The target was a DUF2059 domain-containing protein from Microbulbifer variabilis, or possibly one domain of it. Its site was a largely helical surface of aliphatic and aromatic side chains, interspersed with polar ones and including a short loop.

Target sequence: MKNILFLITFISMGVNAQQPKVDLAMELIAIMDFDSQTDVIVQNLSAMQVRQLEQFDIPEKAKPLIREYMEDTNNLLFSTFQSEEVKRQYADLYASVFSEEELKSILAFYKSDHGKAFSKSFPEIVAGITKISEAQVQSVLPQLAAIDQEFKEKLKGLK

The starting binder was a 64-residue minibinder with two helices joined by a loop: SEKKAENRAKADRIKAENDAEVAGMVEGYELSGDPFAGANIKLTRALNAVNHKILDLLVDKVLP

The predicted pose of the binder on its target:
């Protein structure tokens, strides 16, 4: 009777070995604050949508329909990316890639004062890179237009 | 019509501007070391596609 109970307990412990790893990964996904990142993205792209519509003289009776379309599509994308199922899929991915020891170390970093400072600074780093990248493209647009025009002229010469 | 062609040209210019801004955001995520960079890029591109659709519908169905 005792040996059967030990065997059942051992099997139970073996079956549950993956649960602590997935639980660590779920905690890691939560502390990385994925929801805050999706919130910022939706806010930024919604602001872009509004700014672009301001360039047109839109009939007043169409504005509520356009607003409803924007809200419905943005909310669907937002809710899809923040669903519990998606977060579990991310956690399952992390649990498949990292060992339990590695997950513990990564989680300990994000819980530390240095990890919190890193996480808090991340949106500013992304925004700074975005500005740099946008300026890079803008700085060469005239040169790209000149190259395009020269190519078009050479193609006319073939005919 | 001439007005429809003007609205189409404006919409096409705005699409190009939006694509350039999104390209910068995508590079920002790629270079940041963000563990969710892939997901953030996909969401950003999906929302930009919605903006393209809004502009097309606006020119095709709403504006003169």
């Amino acid at each position: 009777m005792k040996n059967i109970l030990f065997l059942i307990t051992f099997i139970s412990m073996g079956v549950n070995a993956q649960q602590p790893k997935v639980d660590l990964a779920m905690e890691l996904i939560a502390i990385m604050d994925f929801d805050s990142q999706t919130d910022v993205i939706v806010q930024n792209l919604s602001a872009m949508q509004v700014r672009q519509l301001e360039q047109f003289d839109i009939p007043e009776k169409a504005k509520p329909l356009i607003r409803e379309y924007m809200e419905d599509t943005n909310n669907l994308l937002f809710s899809t990316f923040q669903s519990e199922e998606v977060k579990r899929q991310y956690a399952d991915l992390y649990a498949s890639v990292f060992s339990e020891e590695e997950l513990k170390s990564i989680l300990a970093f994000y819980k530390s004062d240095h990890g919190k400072a890193f996480s808090k600074s991340f949106p500013e780093i992304v925004a700074g890179i975005t500005k740099i990248s946008e300026a890079q493209v803008q700085s060469v647009l005239p040169q790209l237009a000149a190259i395009d025009q020269e190519f078009k002229e050479k193609l006319k010469g073939l005919k | 019509s001439e007005k429809k062609a003007e609205n189409r040209a404006k919409a096409d210019r705005i699409k190009a501007e939006n694509d350039a801004e999104v390209a910068g955001m995508v590079e920002g995520y790629e270079l940041s070391g963000d563990p969710f960079a892939g997901a953030n890029i996909k969401l950003t591109r999906a929302l930009n596609a919605v903006n393209h659709k809004i502009l097309d519908l606006l020119v095709d169905k709403v504006l003169p």

All structures and binding effects described here came from prediction, and none was measured at the bench. Each mutant was built on and compared with the template, meaning the best design up to that point.

I54V+L58I+L63I was favored by the calculation and became the template. On the second helix, V54 traded target M70 for L53, while binder I58 kept target F56 and I58 and added L53 and I66. In the tail, I63 reached target D57 as well as F56. The reshaped side chains may have fitted this hydrophobic patch better, though no single mutation could be credited.

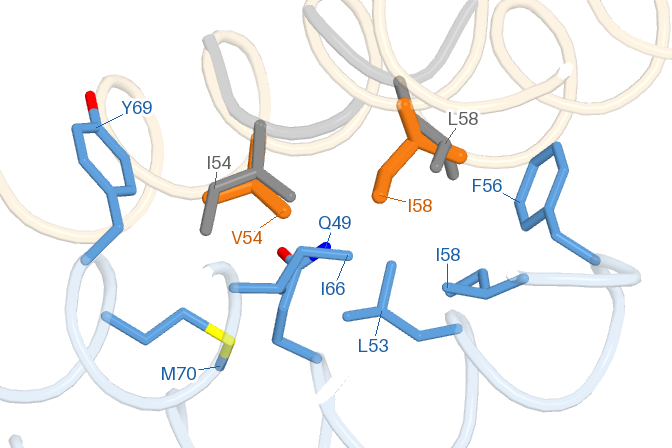
I54V and L58I among target L53, F56, I66 and M70, with old side chains gray, new ones orange and target residues blue. These views use one predicted model apiece and draw its polar contacts as dashes; the text counts only contacts that most of the models share.

A11M+L43H+L57M was predicted to be harmful. Both methionines kept roughly the old contacts, but H43 gave up target T38 and I41 for F34. A polar ring probably suited this mostly nonpolar spot less well than leucine.

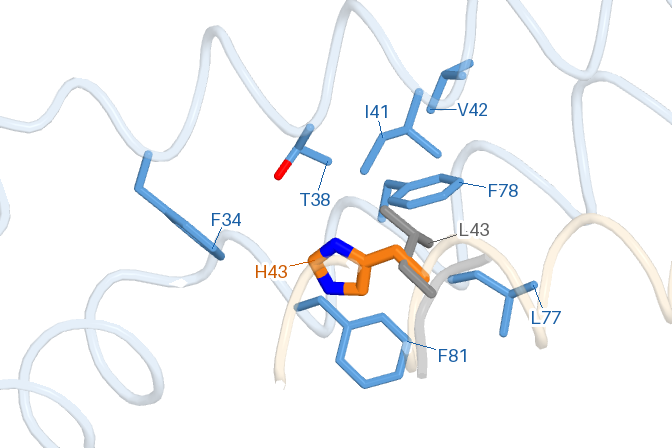
L43H beside target F34, T38, I41 and F81.

K10R+E27D+Y29F+L57V was disfavored by the calculation. On the first helix, R10 lost the hydrogen bond to the target Q55 backbone, and the shorter D27 lost the one to target S133. F29 kept its partners, while V57 let go of target Y69. The missing hydrogen bonds were a plausible cost.

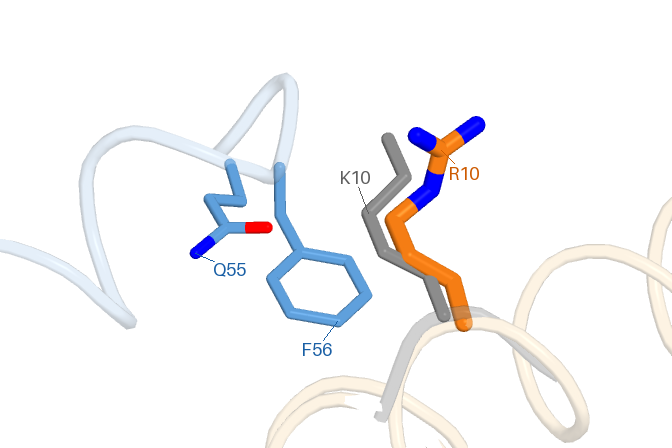
K10R with target Q55 and F56.

I14P+N18P+N40D was predicted to be very harmful. P14 lost target F56, and P18 and D40 lost hydrogen bonds to target Q52 and Q37, respectively. Proline lacks the backbone amide hydrogen that a helix relies on, so two of them probably also strained the first helix.

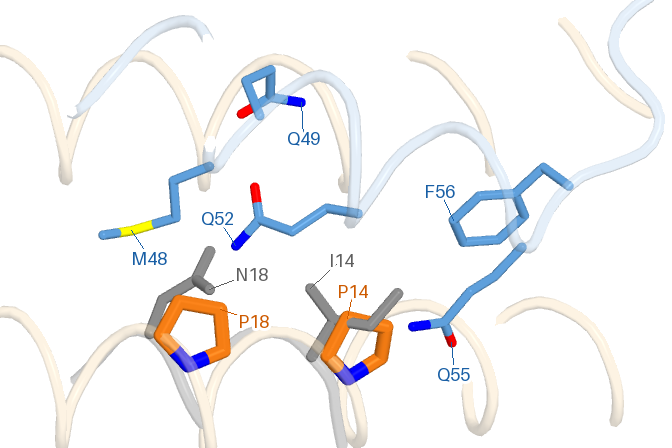
I14P and N18P facing target M48, Q52, Q55 and F56.

R13K+L43W+I58T made little computed difference and was not kept. W43 left target I41 but spread onto V42, L77, F78 and Q82. Meanwhile K13 lost a hydrogen bond to target Q55, and T58 lost target I66, so gains and losses may have cancelled.

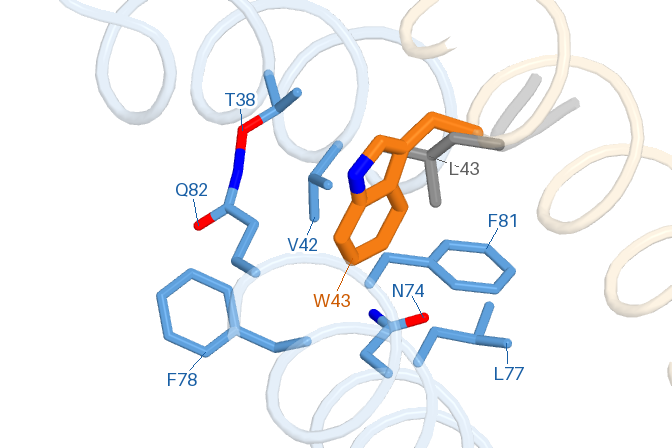
L43W among target V42, L77, F78, F81 and Q82.

The calculation disfavored N7E+E21F+F36Y. Although F21 settled against target L45 and M48, E7 only grazed target F56, and Y36 in the binder's loop exchanged target I29 and Y90 for D33. Its added hydroxyl may have been a poor match for that hydrophobic pocket.

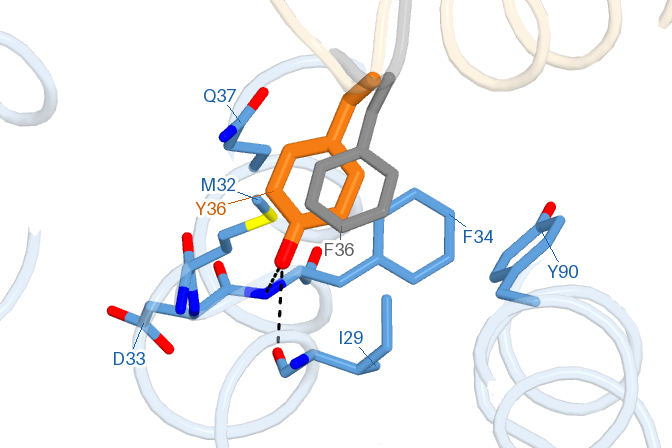
F36Y with target I29, M32, D33, F34 and Y90.

E21D+S32D+L43N+N51S was predicted to be harmful. Positions 21 and 32 had little contact to lose, and S51 still hydrogen-bonded to target Q49. N43, however, kept target F81 but lost T38 and I41, again suggesting that this position needed a hydrophobic side chain.

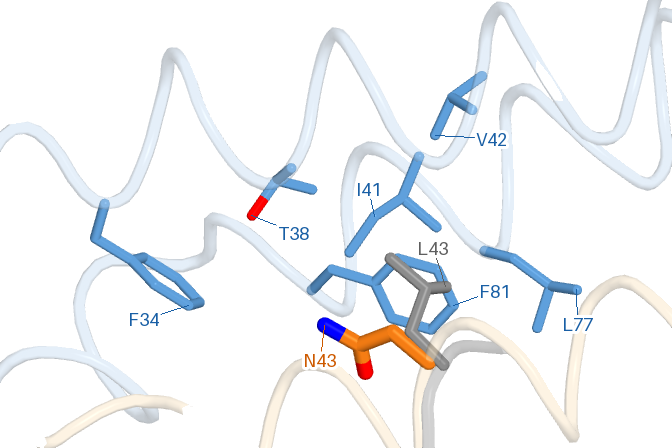
L43N near target T38, I41 and F81.

Y29E+P35A+L57H was predicted to be harmless, and the template stayed. E29 lost target I41 and V126, and A35 withdrew from target M32 and F122, while H57 remained against target Y69. Either the lost contacts mattered little, or gains such as a salt bridge from binder E21 to target R51 offset them.

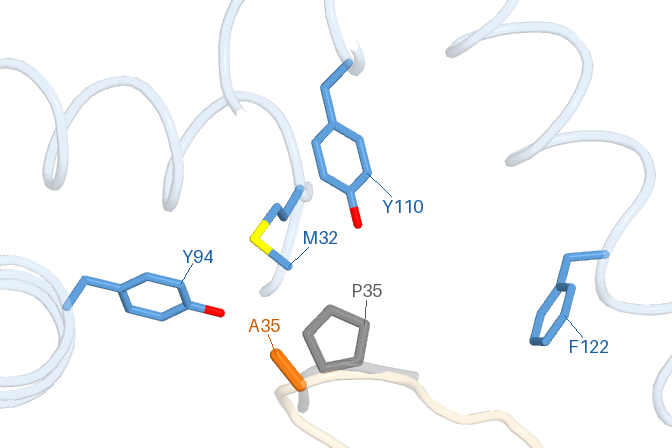
P35A near target M32, Y94 and F122.

L31A alone was neutral in the calculation and was not adopted. Leucine had rested on target I129, which alanine only brushed, so that contact appeared dispensable.

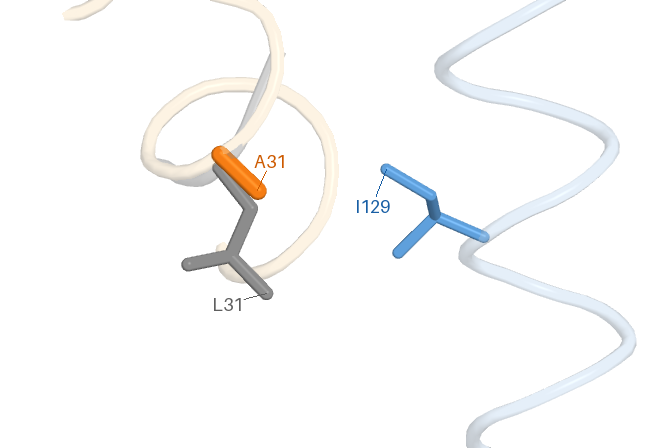
L31A beside target I129.

N18F+P35Y+F36Y was strongly disfavored by the calculation. The loop tyrosines made new contacts, Y35 with target L28, Y94 and I106, and Y36 through hydrogen bonds to the target backbone. However, F18 lost the hydrogen bond to target Q52, and binder G24 and E27 lost theirs to target T130 and S133. The bulkier loop may have displaced the first helix.

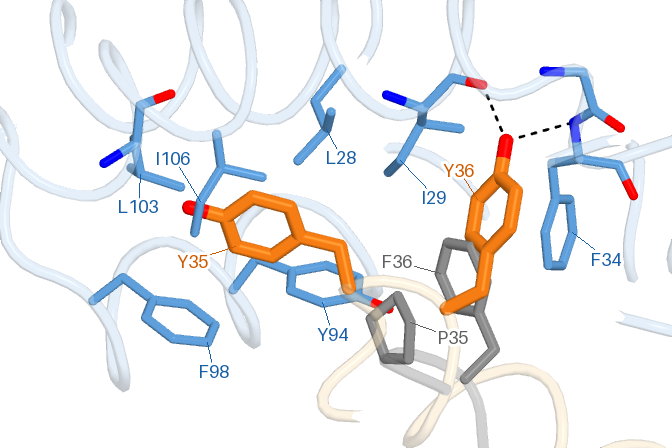
P35Y and F36Y among target L28, I29, F34, Y94 and I106.

M25H+Y29I+T44M+I58L was predicted to be harmful. H25 made no lasting contact, I29 lost target I41, and M44 shifted from target L45 to I41, while L58 kept the same partners. The hydrogen bonds to target T130 and S133 disappeared, but that had also happened in a neutral mutant, so the contacts left the cause unclear.

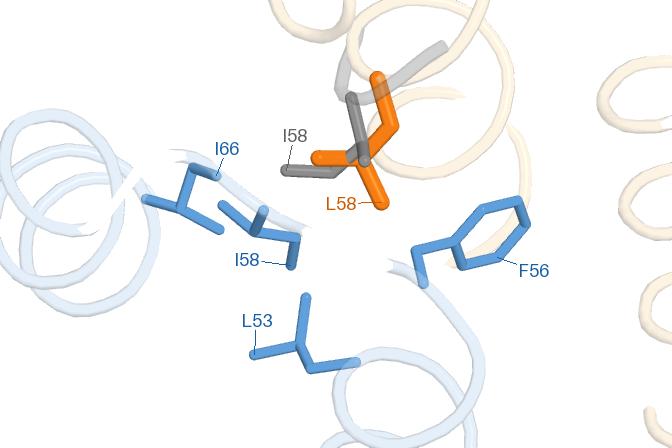
Binder I58L against target L53, F56, I58 and I66.

L57V by itself was predicted to be harmless and was not kept. The shorter valine no longer reached target Y69. This suggested that the earlier penalty for K10R+E27D+Y29F+L57V came from the other mutations or from the combination.

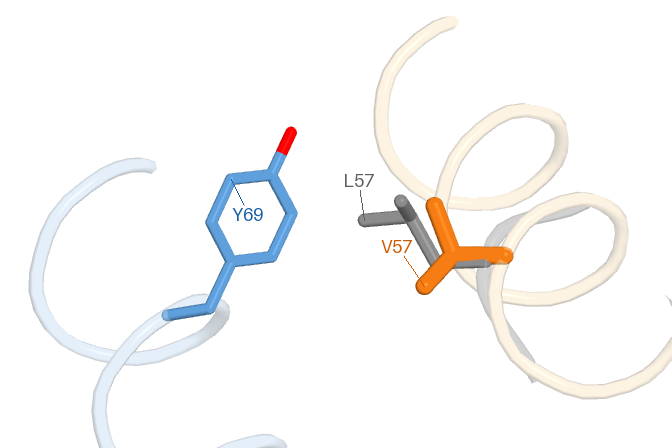
L57V beside target Y69.

N7H+K10T+Y29F+K42G was disfavored by the calculation. H7 loosened its contact with target F56, T10 lost target Q55, and G42 scarcely reached target F81, while F29 again kept its partners. Both replacements of K10 had thus removed the same hydrogen bond in disfavored mutants, although glycine may also have destabilized the second helix.

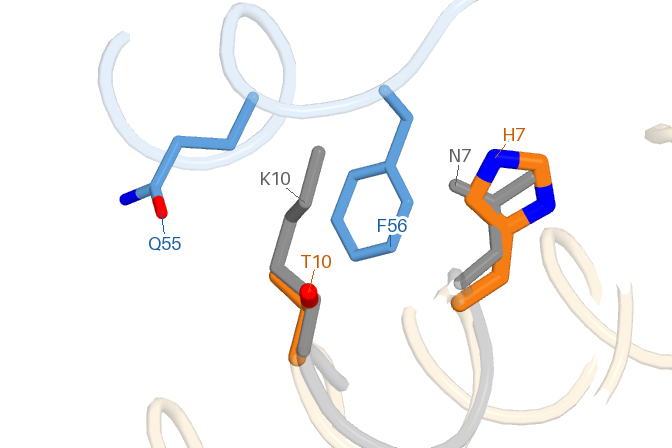
N7H and K10T with target Q55 and F56.

N7L+E17K+L47K+K61D was predicted to be helpful and became the template. L47 had lain against target I41, V42, L45 and L77. K47 kept the latter two and hydrogen-bonded to target S46 and N74, chemistry that suits a long aliphatic stem with a charged tip. L7 offered target F56 a nonpolar neighbor, and positions 17 and 61 stayed off the interface. K47 was the likeliest contributor, but it was not tested alone.

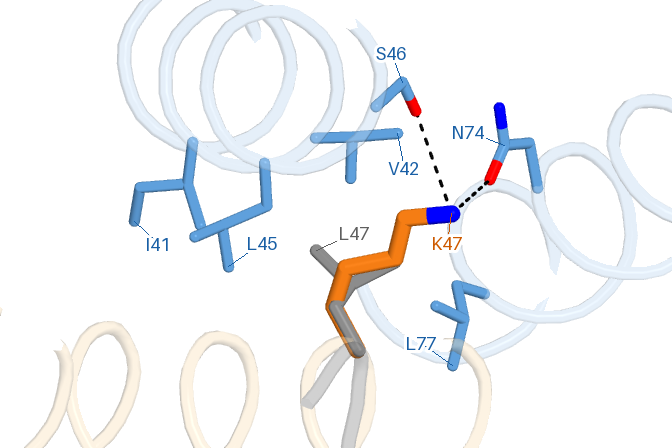
L47K among target L45, S46, N74 and L77.

K42R+L43V+V54L left the prediction about level, and the template stood. R42 still met target F81, V43 kept target T38, I41 and F81 but lost V42 and L77, and L54 traded target L53 for I66 and M70. These conservative exchanges seemed tolerable together.

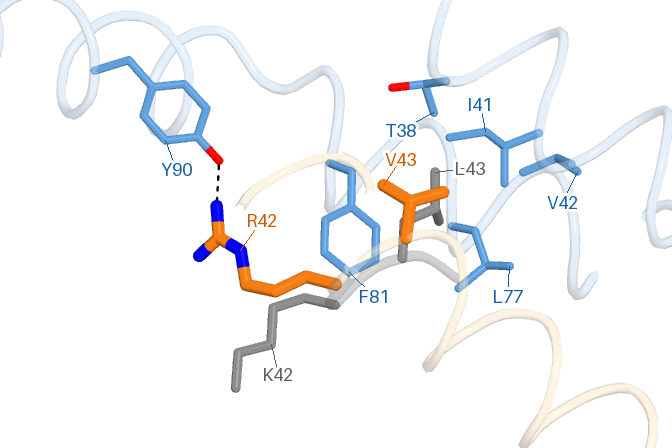
K42R and L43V near target T38, I41 and F81.

N40L was favored by the calculation and was carried forward. Asparagine had hydrogen-bonded to target Q37 and touched I41, whereas leucine lay against both and added target F34. As the only mutation, it earned the credit, probably because covering nonpolar surface was worth more here than the hydrogen bond.

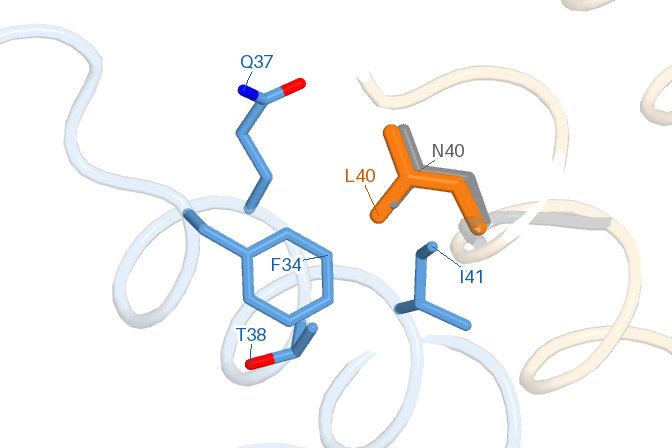
N40L against target F34, Q37 and I41.

K47L+V54I+I58L, which restored three starting residues, was predicted to be very harmful. L47 regained target I41 and V42 but lost the hydrogen bonds to target S46 and N74. I54 lost target L53, and L58 lost target I66. This supported the earlier mutations as a group without separating their effects.

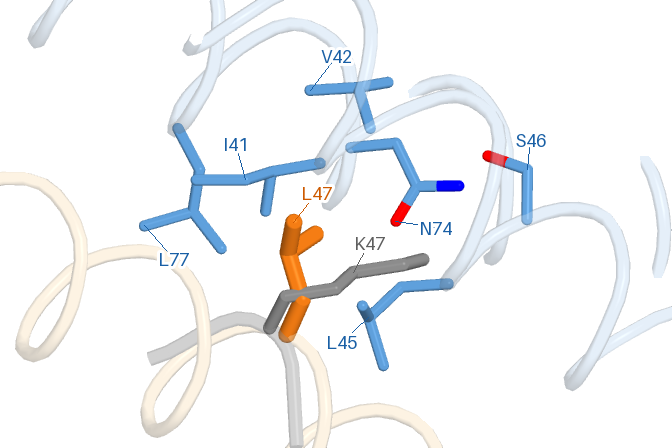
K47L among target I41, V42, S46 and N74.

L57M was neutral in the calculation and was not kept. Methionine leaned on target Y69 as leucine had, consistent with a tolerant position.

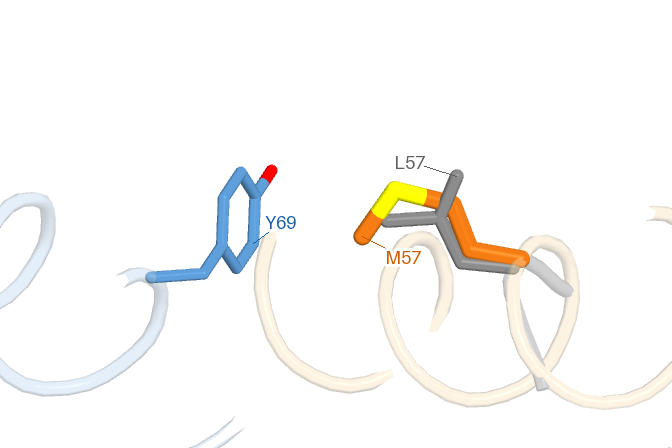
L57M beside target Y69.

The best design was therefore the template that followed N40L, carrying N7L+E17K+N40L+L47K+I54V+L58I+K61D+L63I. The calculation favored it over the start by a large margin, and its interface was predicted with confidence.

Final sequence: SEKKAELRAKADRIKAKNDAEVAGMVEGYELSGDPFAGALIKLTRAKNAVNHKVLDLIVDDVIP

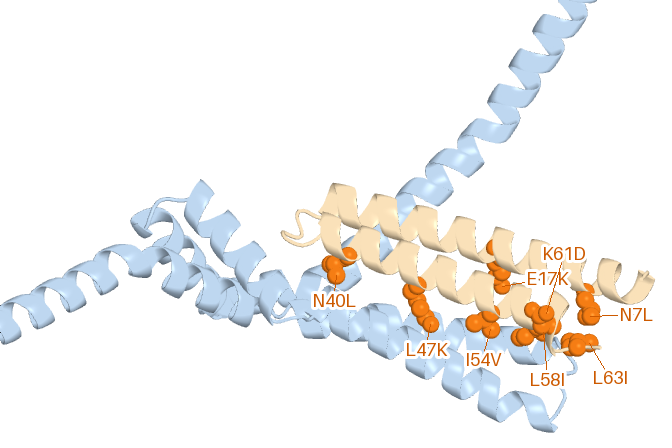
The whole final complex, with the target pale blue, the binder pale orange and side chains that differ from the start as orange spheres.

Overall, the predictions favored a binder whose second helix presented a mostly hydrophobic face. That meant leucine at 40 against target F34 and I41, a nonpolar residue at 43 near target T38 and F81, and branched aliphatic residues at 54 and 58 around target L53 and I66. Position 47 was the exception, where the preferred designs had a lysine reaching target S46 and N74. They also kept F36 in the pocket by target I29 and Y90, kept K10 hydrogen-bonded to the target Q55 backbone, and surrounded target F56 with binder L7, I14, L55 and I63.

Binder positions 31 and 57 tolerated smaller side chains. The changes to avoid, all inferred from combined mutations, were prolines within the first helix, histidine or asparagine at 43, tyrosines in the connecting loop, and replacement of K10.